Editing an antibody against a bacterial transcriptional regulator

The target is a bacterial transcriptional regulator, or possibly one domain of it.

Target sequence: MPHRKVTAIIRSDALEKVESRLQEFGVRGISVSRVKGYGEYANFYARDWLTSHARIEIFTAAEHAEQIVAAIIDAAHVGQAGDGIVAILPVEKLYRIRSRAEAFAGEI

The binder is an antibody Fv, with each chain numbered sequentially rather than by an antibody scheme.

Starting design: VH: QVQLVQSGAEVRKPGASVKVSCKASGDTSGTSLISWVRQAPGQGLEWMGSIYPPVGTAAYAQKFQGRVTITADESTSTAYMELSSLRSEDTAIYYCARFLLKLQKFDSWGKGTLVTVSS VL: DIQMTQSPSTLSASIGDRVTITCRASEGIGNNLAWYQQKPGKAPKLLIYKASNLESGAPSRFSGSGSGTDFTLTISSLQPDDFATYYCQQLYLMKVTFGGGTKLEIK

The predicted pose of the binder on its target:
Amino acid sequence: MPHRKVTAIIRSDALEKVESRLQEFGVRGISVSRVKGYGEYANFYARDWLTSHARIEIFTAAEHAEQIVAAIIDAAHVGQAGDGIVAILPVEKLYRIRSRAEAFAGEI
Amino acid sequence: QVQLVQSGAEVRKPGASVKVSCKASGDTSGTSLISWVRQAPGQGLEWMGSIYPPVGTAAYAQKFQGRVTITADESTSTAYMELSSLRSEDTAIYYCARFLLKLQKFDSWGKGTLVTVSS
Amino acid sequence: DIQMTQSPSTLSASIGDRVTITCRASEGIGNNLAWYQQKPGKAPKLLIYKASNLESGAPSRFSGSGSGTDFTLTISSLQPDDFATYYCQQLYLMKVTFGGGTKLEIK
Repeated sequence: MPHRKVTAIIRSDALEKVESRLQEFGVRGISVSRVKGYGEYANFYARDWLTSHARIEIFTAAEHAEQIVAAIIDAAHVGQAGDGIVAILPVEKLYRIRSRAEAFAGEI
Repeated sequence: QVQLVQSGAEVRKPGASVKVSCKASGDTSGTSLISWVRQAPGQGLEWMGSIYPPVGTAAYAQKFQGRVTITADESTSTAYMELSSLRSEDTAIYYCARFLLKLQKFDSWGKGTLVTVSS
Repeated sequence: DIQMTQSPSTLSASIGDRVTITCRASEGIGNNLAWYQQKPGKAPKLLIYKASNLESGAPSRFSGSGSGTDFTLTISSLQPDDFATYYCQQLYLMKVTFGGGTKLEIK
């Protein structure tokens, strides 16, 4: 499979630093959405016990995924619970809507 | 600024391995890579690989994949390049260089380490 | 991977000449292109970064231009110290590509 999806859940306050680091590594496009959830040390007694996080999604070539993961980990790391997670997922097929065609390995 | 100090010249026989060190000193602030670039006599610059020391992730040129290993020890500010299965065509000067990601430039180069591979 | 094509491979010129060296990337790299000068027996020395920014301490007769795929290094009036080999360089996701080099020789 020539493509991967890198997906990360990070603290909202780390988002700007992660975005900047990804740009410096040369990542061309990312998708960001706001999510709510809880993790290892959720405080169920707080008024809003679900914490706000950012979800980042990046489609990339298989050979680039580890470099992107490294950029996200370093930029988001503070060494505490709730720093987040990042995963590499296989992509069975990837299409570009503009060209109406399947993307080849080096296209993105 | 940053100074990169490399280990001394090495002589090896074909089939052996060599490990070259690169110690950074001075102002090491800023997000950077350490890259290894070699130059055979009379030839151009050839990138071998880079490492991102905060995470330890490395990337390698396809030509060297499987023969080169690049590592870093952040506690000593030292990067290492190990090249195995040496051949006579691996005779070259091996440079380490620091790449500043924000400015997209190699801002500091080591003086180079001559590795000679001969019987 | 991104390929960098540098031309010419060798250039003969006289002191006082205006010299241009070109570098072409196989795909768009924005302005993320640097130029280096190398003299025999020495490590490369940075001249230009981000296509057009003169590195501190580099002579003002050096300038860079271009964006996207086509880049040029210009020496406005060649000096004796400028006879050297020149390289362009780009980086994408930790992977580095150098151009093949241009050896600038005295005519």

The site spans two helical stretches of the target, R21 to F25 and E63 to D74, and the loop G26 to R28. Binder residues are marked VH or VL, and unmarked residues are the target's. Every structure and outcome here is computed, not measured. Each design is compared with the parent sequence, the best so far.

Q: VH Y52 hydrogen-bonds to R21 and D74 and rests against F25 and A70. VL L93 touches F25 and H64 and shares a backbone hydrogen bond with F25. Would you estimate that VH Y52K with VL L93W strengthens, weakens or preserves binding?

A: Weakens it greatly, by this estimate. No reliable complex emerges. Losing an aromatic ring or crowding in a tryptophan could each be responsible.

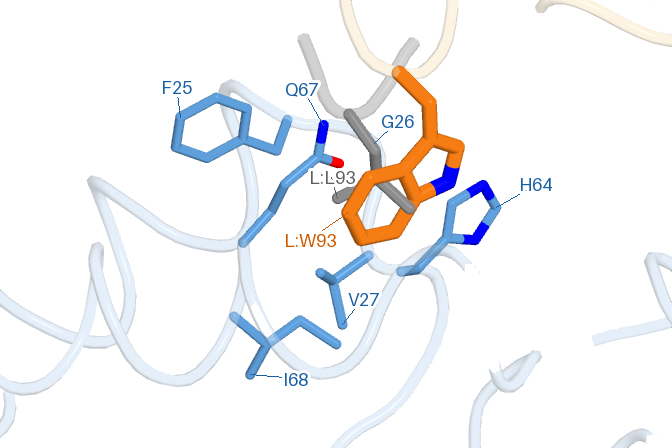
VL L93W near F25 and H64, with the old side chain gray, the new one orange and the target's residues blue. These views use one predicted model apiece and draw its polar contacts as dashes; the text counts only contacts that most of the models share.

Q: VL K95 only grazes E63. Does VL K95Y raise, lower or preserve predicted binding?

A: Raises it, and the edit joins the parent sequence. The tyrosine hydrogen-bonds to the E63 backbone and lies against H64, probably offering a broader, firmer surface than the flexible lysine.

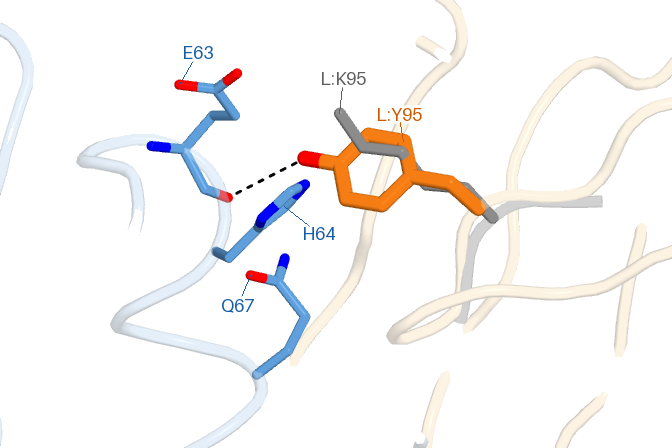
VL K95Y with E63, H64 and Q67.

Q: VL Y92 sits against G26 and H64. Is VL Y92F worth synthesizing for tighter binding?

A: Probably not; predicted binding looks unchanged, and the parent sequence stays. Phenylalanine keeps the same contacts, suggesting that the hydroxyl contributes little.

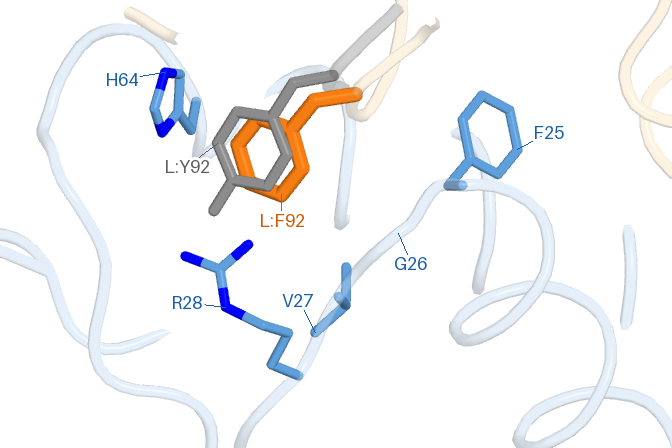
VL Y92F with G26 and H64.

Q: VL L91 has no lasting contact with the target. What is your best estimate of how VL L91K affects binding?

A: It weakens sharply, by this estimate, and the edit is set aside. The variant cannot be placed with confidence, so contacts do not explain the loss in this parent sequence.

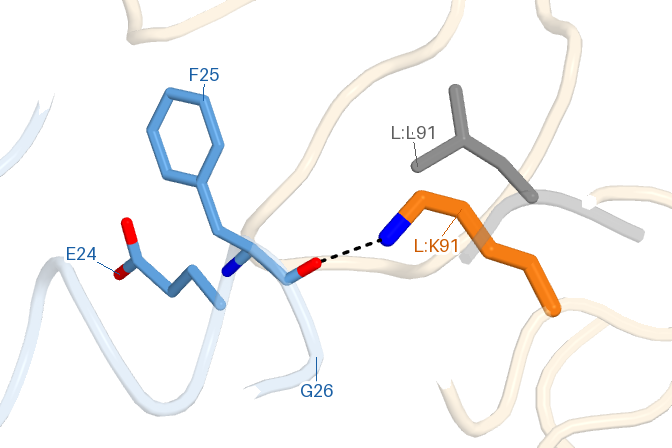
VL L91K beside E24, F25 and G26.

Q: VL M94 touches F25 and Q67, while VL Y95 meets H64 and the E63 backbone. Do VL M94T and VL Y95H together raise, lower or preserve predicted binding?

A: They lower it greatly, leaving no dependable pose. Both side chains shrink and may no longer reach across the target's surface, but neither edit can be blamed alone.

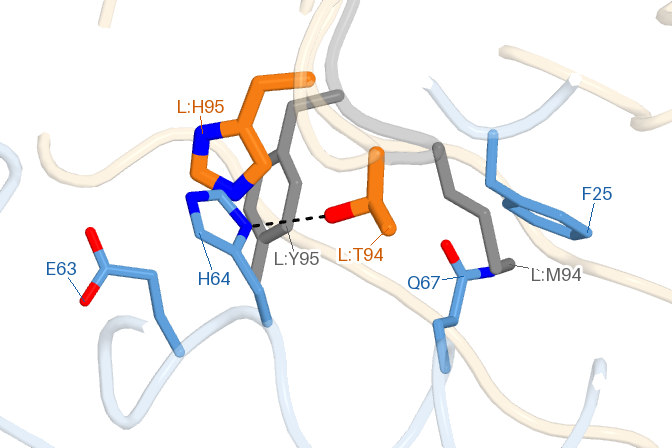
VL M94T and VL Y95H with F25, E63, H64 and Q67.

Q: VH K102 just brushes E24. Is VH K102M worth making for tighter binding?

A: No, it is predicted to bind far worse, with no settled pose. So faint a contact hardly explains this, though a positive charge near acidic E24 may help at a distance.

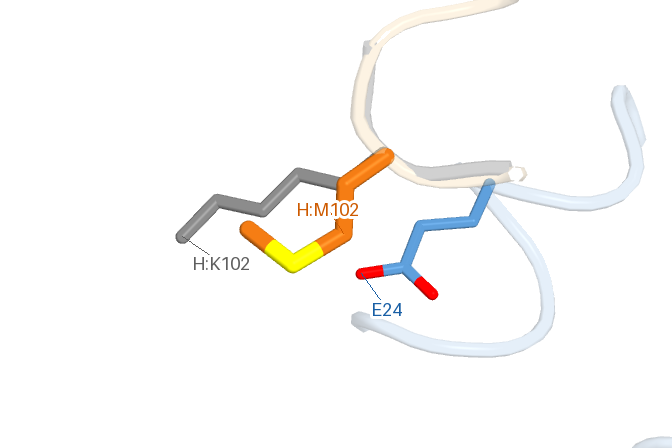
VH K102M near E24, with the variant laid onto the earlier design's pose.

Q: VH T31 leans on R21. By your estimate, does VH T31Y strengthen, weaken or preserve binding?

A: Weakens it badly, by this estimate. The predicted arrangement is unreliable. A tyrosine may be too bulky for the space beside R21.

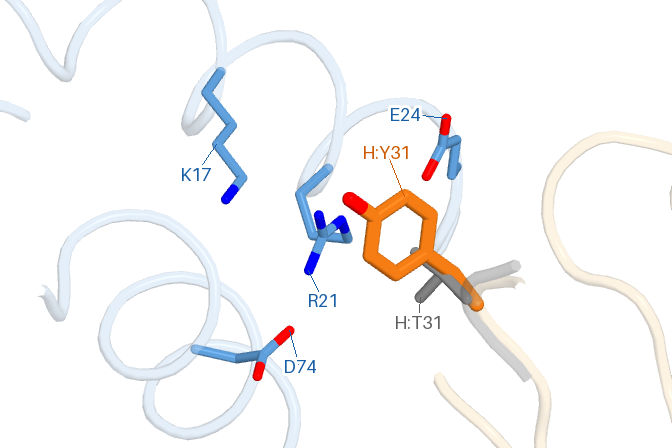
VH T31Y with K17, R21, E24 and D74.

Q: VH Y52 bridges R21 and D74 by hydrogen bonds and covers F25 and A70. Indicate whether VH Y52Q raises, lowers or preserves predicted binding.

A: Lowers it greatly. Glutamine keeps only the hydrogen bond to D74, and VH P54 loses touch with that residue. Gains elsewhere, including a hydrogen bond from VH T31 to R21, do not compensate. The tyrosine likely matters because it joins both helices, combining a nonpolar ring with a polar tip.

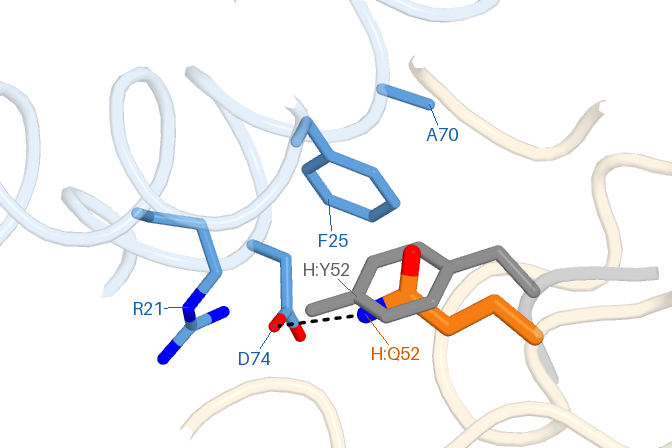
VH Y52Q with R21, F25, A70 and D74.

Q: VL L93 nestles against F25 and H64, its backbone bonded to that of F25. Would VL L93Q be worth synthesizing?

A: No, predicted binding is far worse, and no trustworthy complex forms. Glutamine could in principle make the same backbone bond, so the likelier problem is a polar side chain in a spot suited to leucine's nonpolar shape.

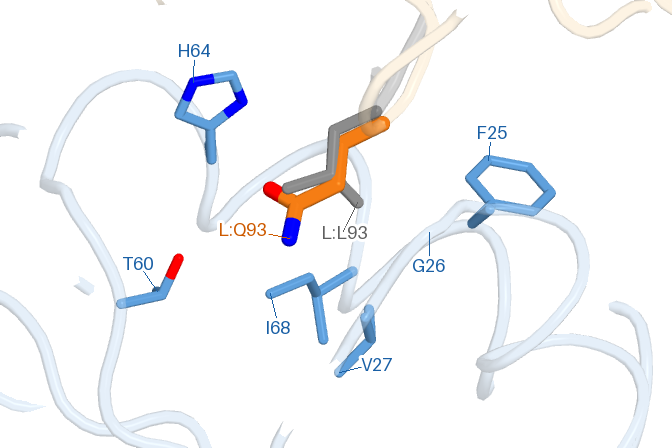
VL L93Q with F25, V27, H64 and I68.

Q: VH Y52 contacts R21, F25, A70 and D74, and VH T57 touches E66 and A70. What would you estimate VH Y52D with VH T57N does to binding?

A: Weakens it severely, by this estimate, with no credible pose. Aspartate removes the ring and brings negative charge near D74, which could be enough. The share due to VH T57N is unknown.

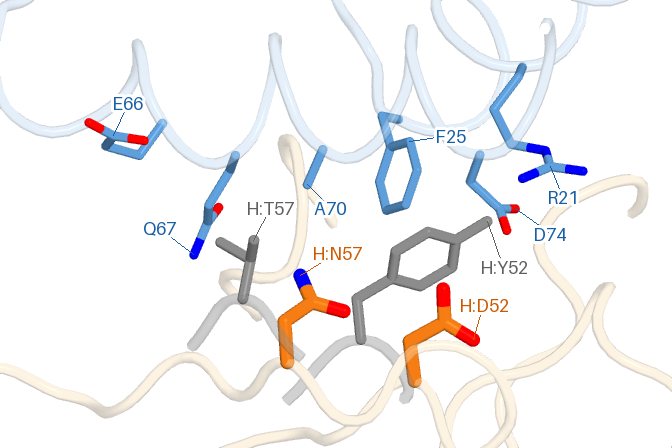
VH Y52D and VH T57N with R21, F25, E66, A70 and D74.

Q: VH P54 rests against D74. Does VH P54N raise, lower or preserve predicted binding?

A: Raises it, and the edit is carried forward. Asparagine keeps the contact and adds a hydrogen bond to D74, which proline cannot donate. That probably helps, as may new hydrogen bonds from VH T31 to R21 and from the VL M94 backbone to Q67.

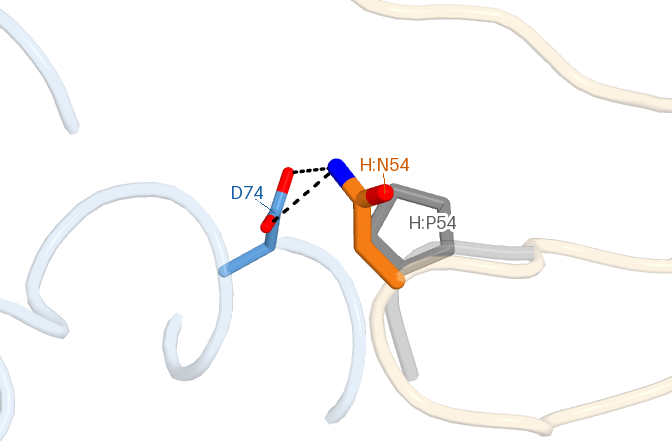
VH P54N with D74.

Q: VL L91 now skims E24, and VL Y92 lies against G26 and H64. Is VL L91K with VL Y92F worth synthesizing?

A: Yes, likely worth it; predicted binding improves, and both edits enter the parent sequence. The lysine hydrogen-bonds to the E24 backbone, and phenylalanine keeps the tyrosine's contacts. Earlier, the lysine alone fared far worse and the phenylalanine alone changed little. The benefit therefore seems to depend on context, perhaps on the pairing or on VH N54.

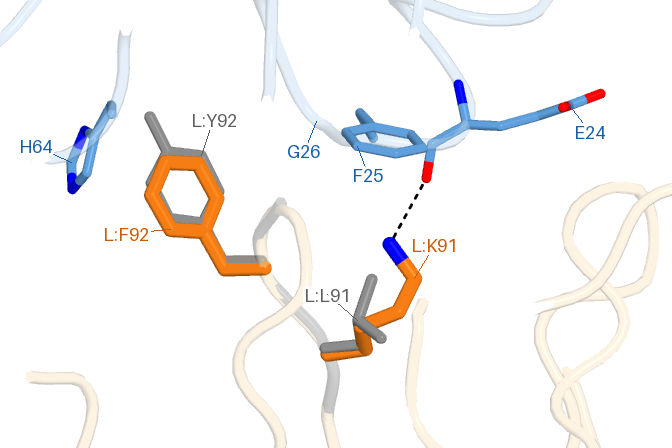
VL L91K and VL Y92F with E24, F25, G26 and H64.

Q: VH N54 hydrogen-bonds to D74, and VH T57 touches A70. Do you estimate that VH N54K with VH T57R strengthens, weakens or preserves binding?

A: Weakens it, by this estimate. Arginine gains a salt bridge with E66, but lysine touches D74 without a hydrogen bond. The lost bond may outweigh an exposed ion pair, though the two edits are not separated.

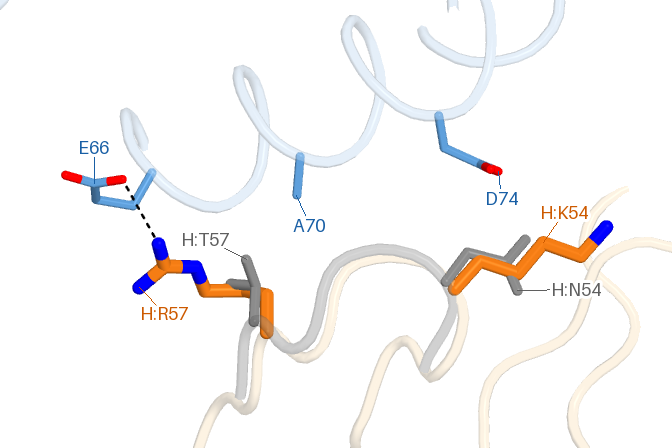
VH N54K and VH T57R with E66, A70 and D74.

Q: VL G30 makes no steady contact, and VL K91 bonds to the E24 backbone. Does VL G30D with VL K91L raise, lower or preserve predicted binding?

A: Roughly preserves it, so the parent sequence stays. Aspartate forms a salt bridge with R28. Leucine gives up the E24 bond and touches F25, while VL L93 and VL M94 lose their packing there and VH L33 gains some. Gains and losses may cancel.

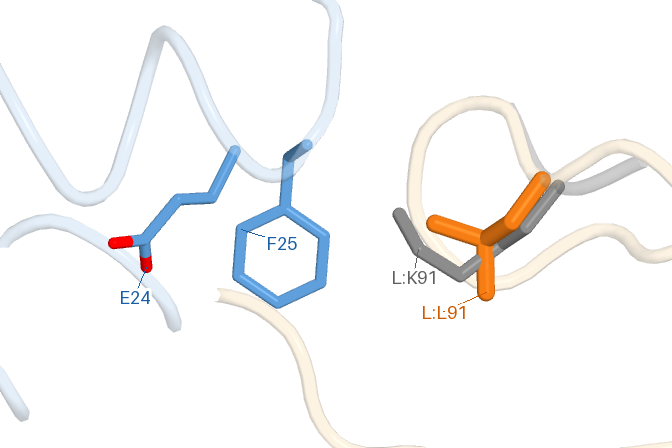
VL K91L with E24 and F25.

Q: VH V55 fits against A70 and D74. Is VH V55P worth making for tighter binding?

A: No, it is predicted to bind worse. Proline keeps only the A70 contact, and neighboring VH N54 loses its hold on D74. Proline's rigid backbone probably reshapes this CDR-H2 loop.

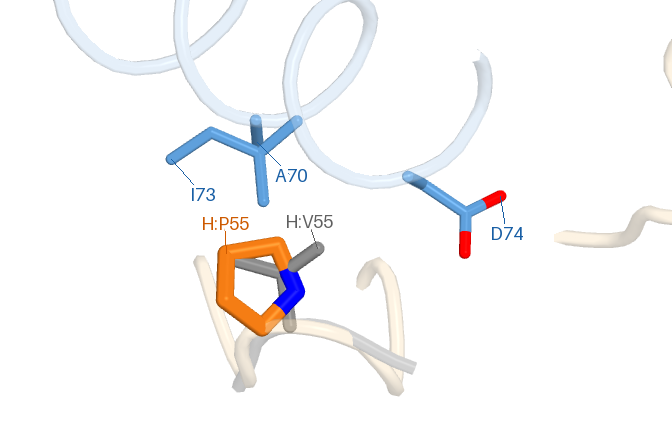
VH V55P with A70, I73 and D74.

The best design overall carries VH P54N, VL L91K, VL Y92F and VL K95Y. It is predicted to bind far better than the start, with a confidently modelled interface.

Final design: VH: QVQLVQSGAEVRKPGASVKVSCKASGDTSGTSLISWVRQAPGQGLEWMGSIYPNVGTAAYAQKFQGRVTITADESTSTAYMELSSLRSEDTAIYYCARFLLKLQKFDSWGKGTLVTVSS VL: DIQMTQSPSTLSASIGDRVTITCRASEGIGNNLAWYQQKPGKAPKLLIYKASNLESGAPSRFSGSGSGTDFTLTISSLQPDDFATYYCQQKFLMYVTFGGGTKLEIK

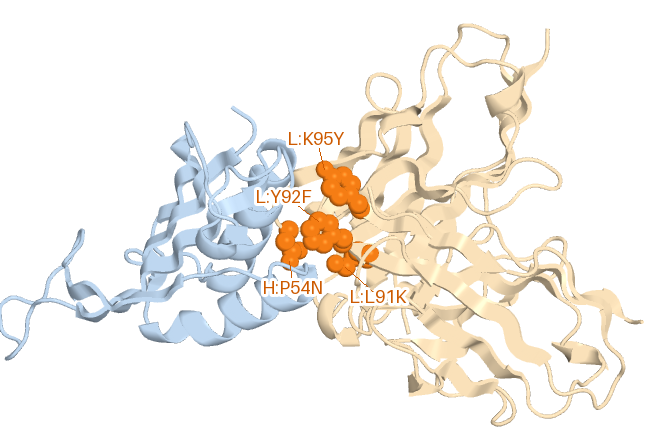
The whole final complex, with the target pale blue, the binder pale orange and the side chains that differ from the start as orange spheres.

Against this target, the predictions favor nonpolar cover for F25 with well-placed hydrogen bonds around it. In VH, they favor tyrosine at 52 to span the helices, asparagine at 54 to bond with D74, and valine at 55 against A70 and D74. A small threonine suits 31, beside R21, and lysine is preferred to methionine at 102. VH L101 on F25 and VH Q104 at the E24 backbone also hold the modelled interface, though neither is varied.

In VL, the predictions favor an aromatic ring at 92, leucine at 93 and tyrosine at 95, all against H64, with the methionine at 94 retained between F25 and Q67. In the final model, VL Y95 hydrogen-bonds to Q67 rather than E63. Lysine at 91 is favored only alongside VL F92 and VH N54.

The predictions argue against replacing VH Y52, adding bulk at VH 31, putting proline at VH 55, making VL 93 polar, or shrinking VL 94 and 95 together. They also caution against counting on new salt bridges, since neither design that adds one, to E66 or R28, improves on its parent sequence.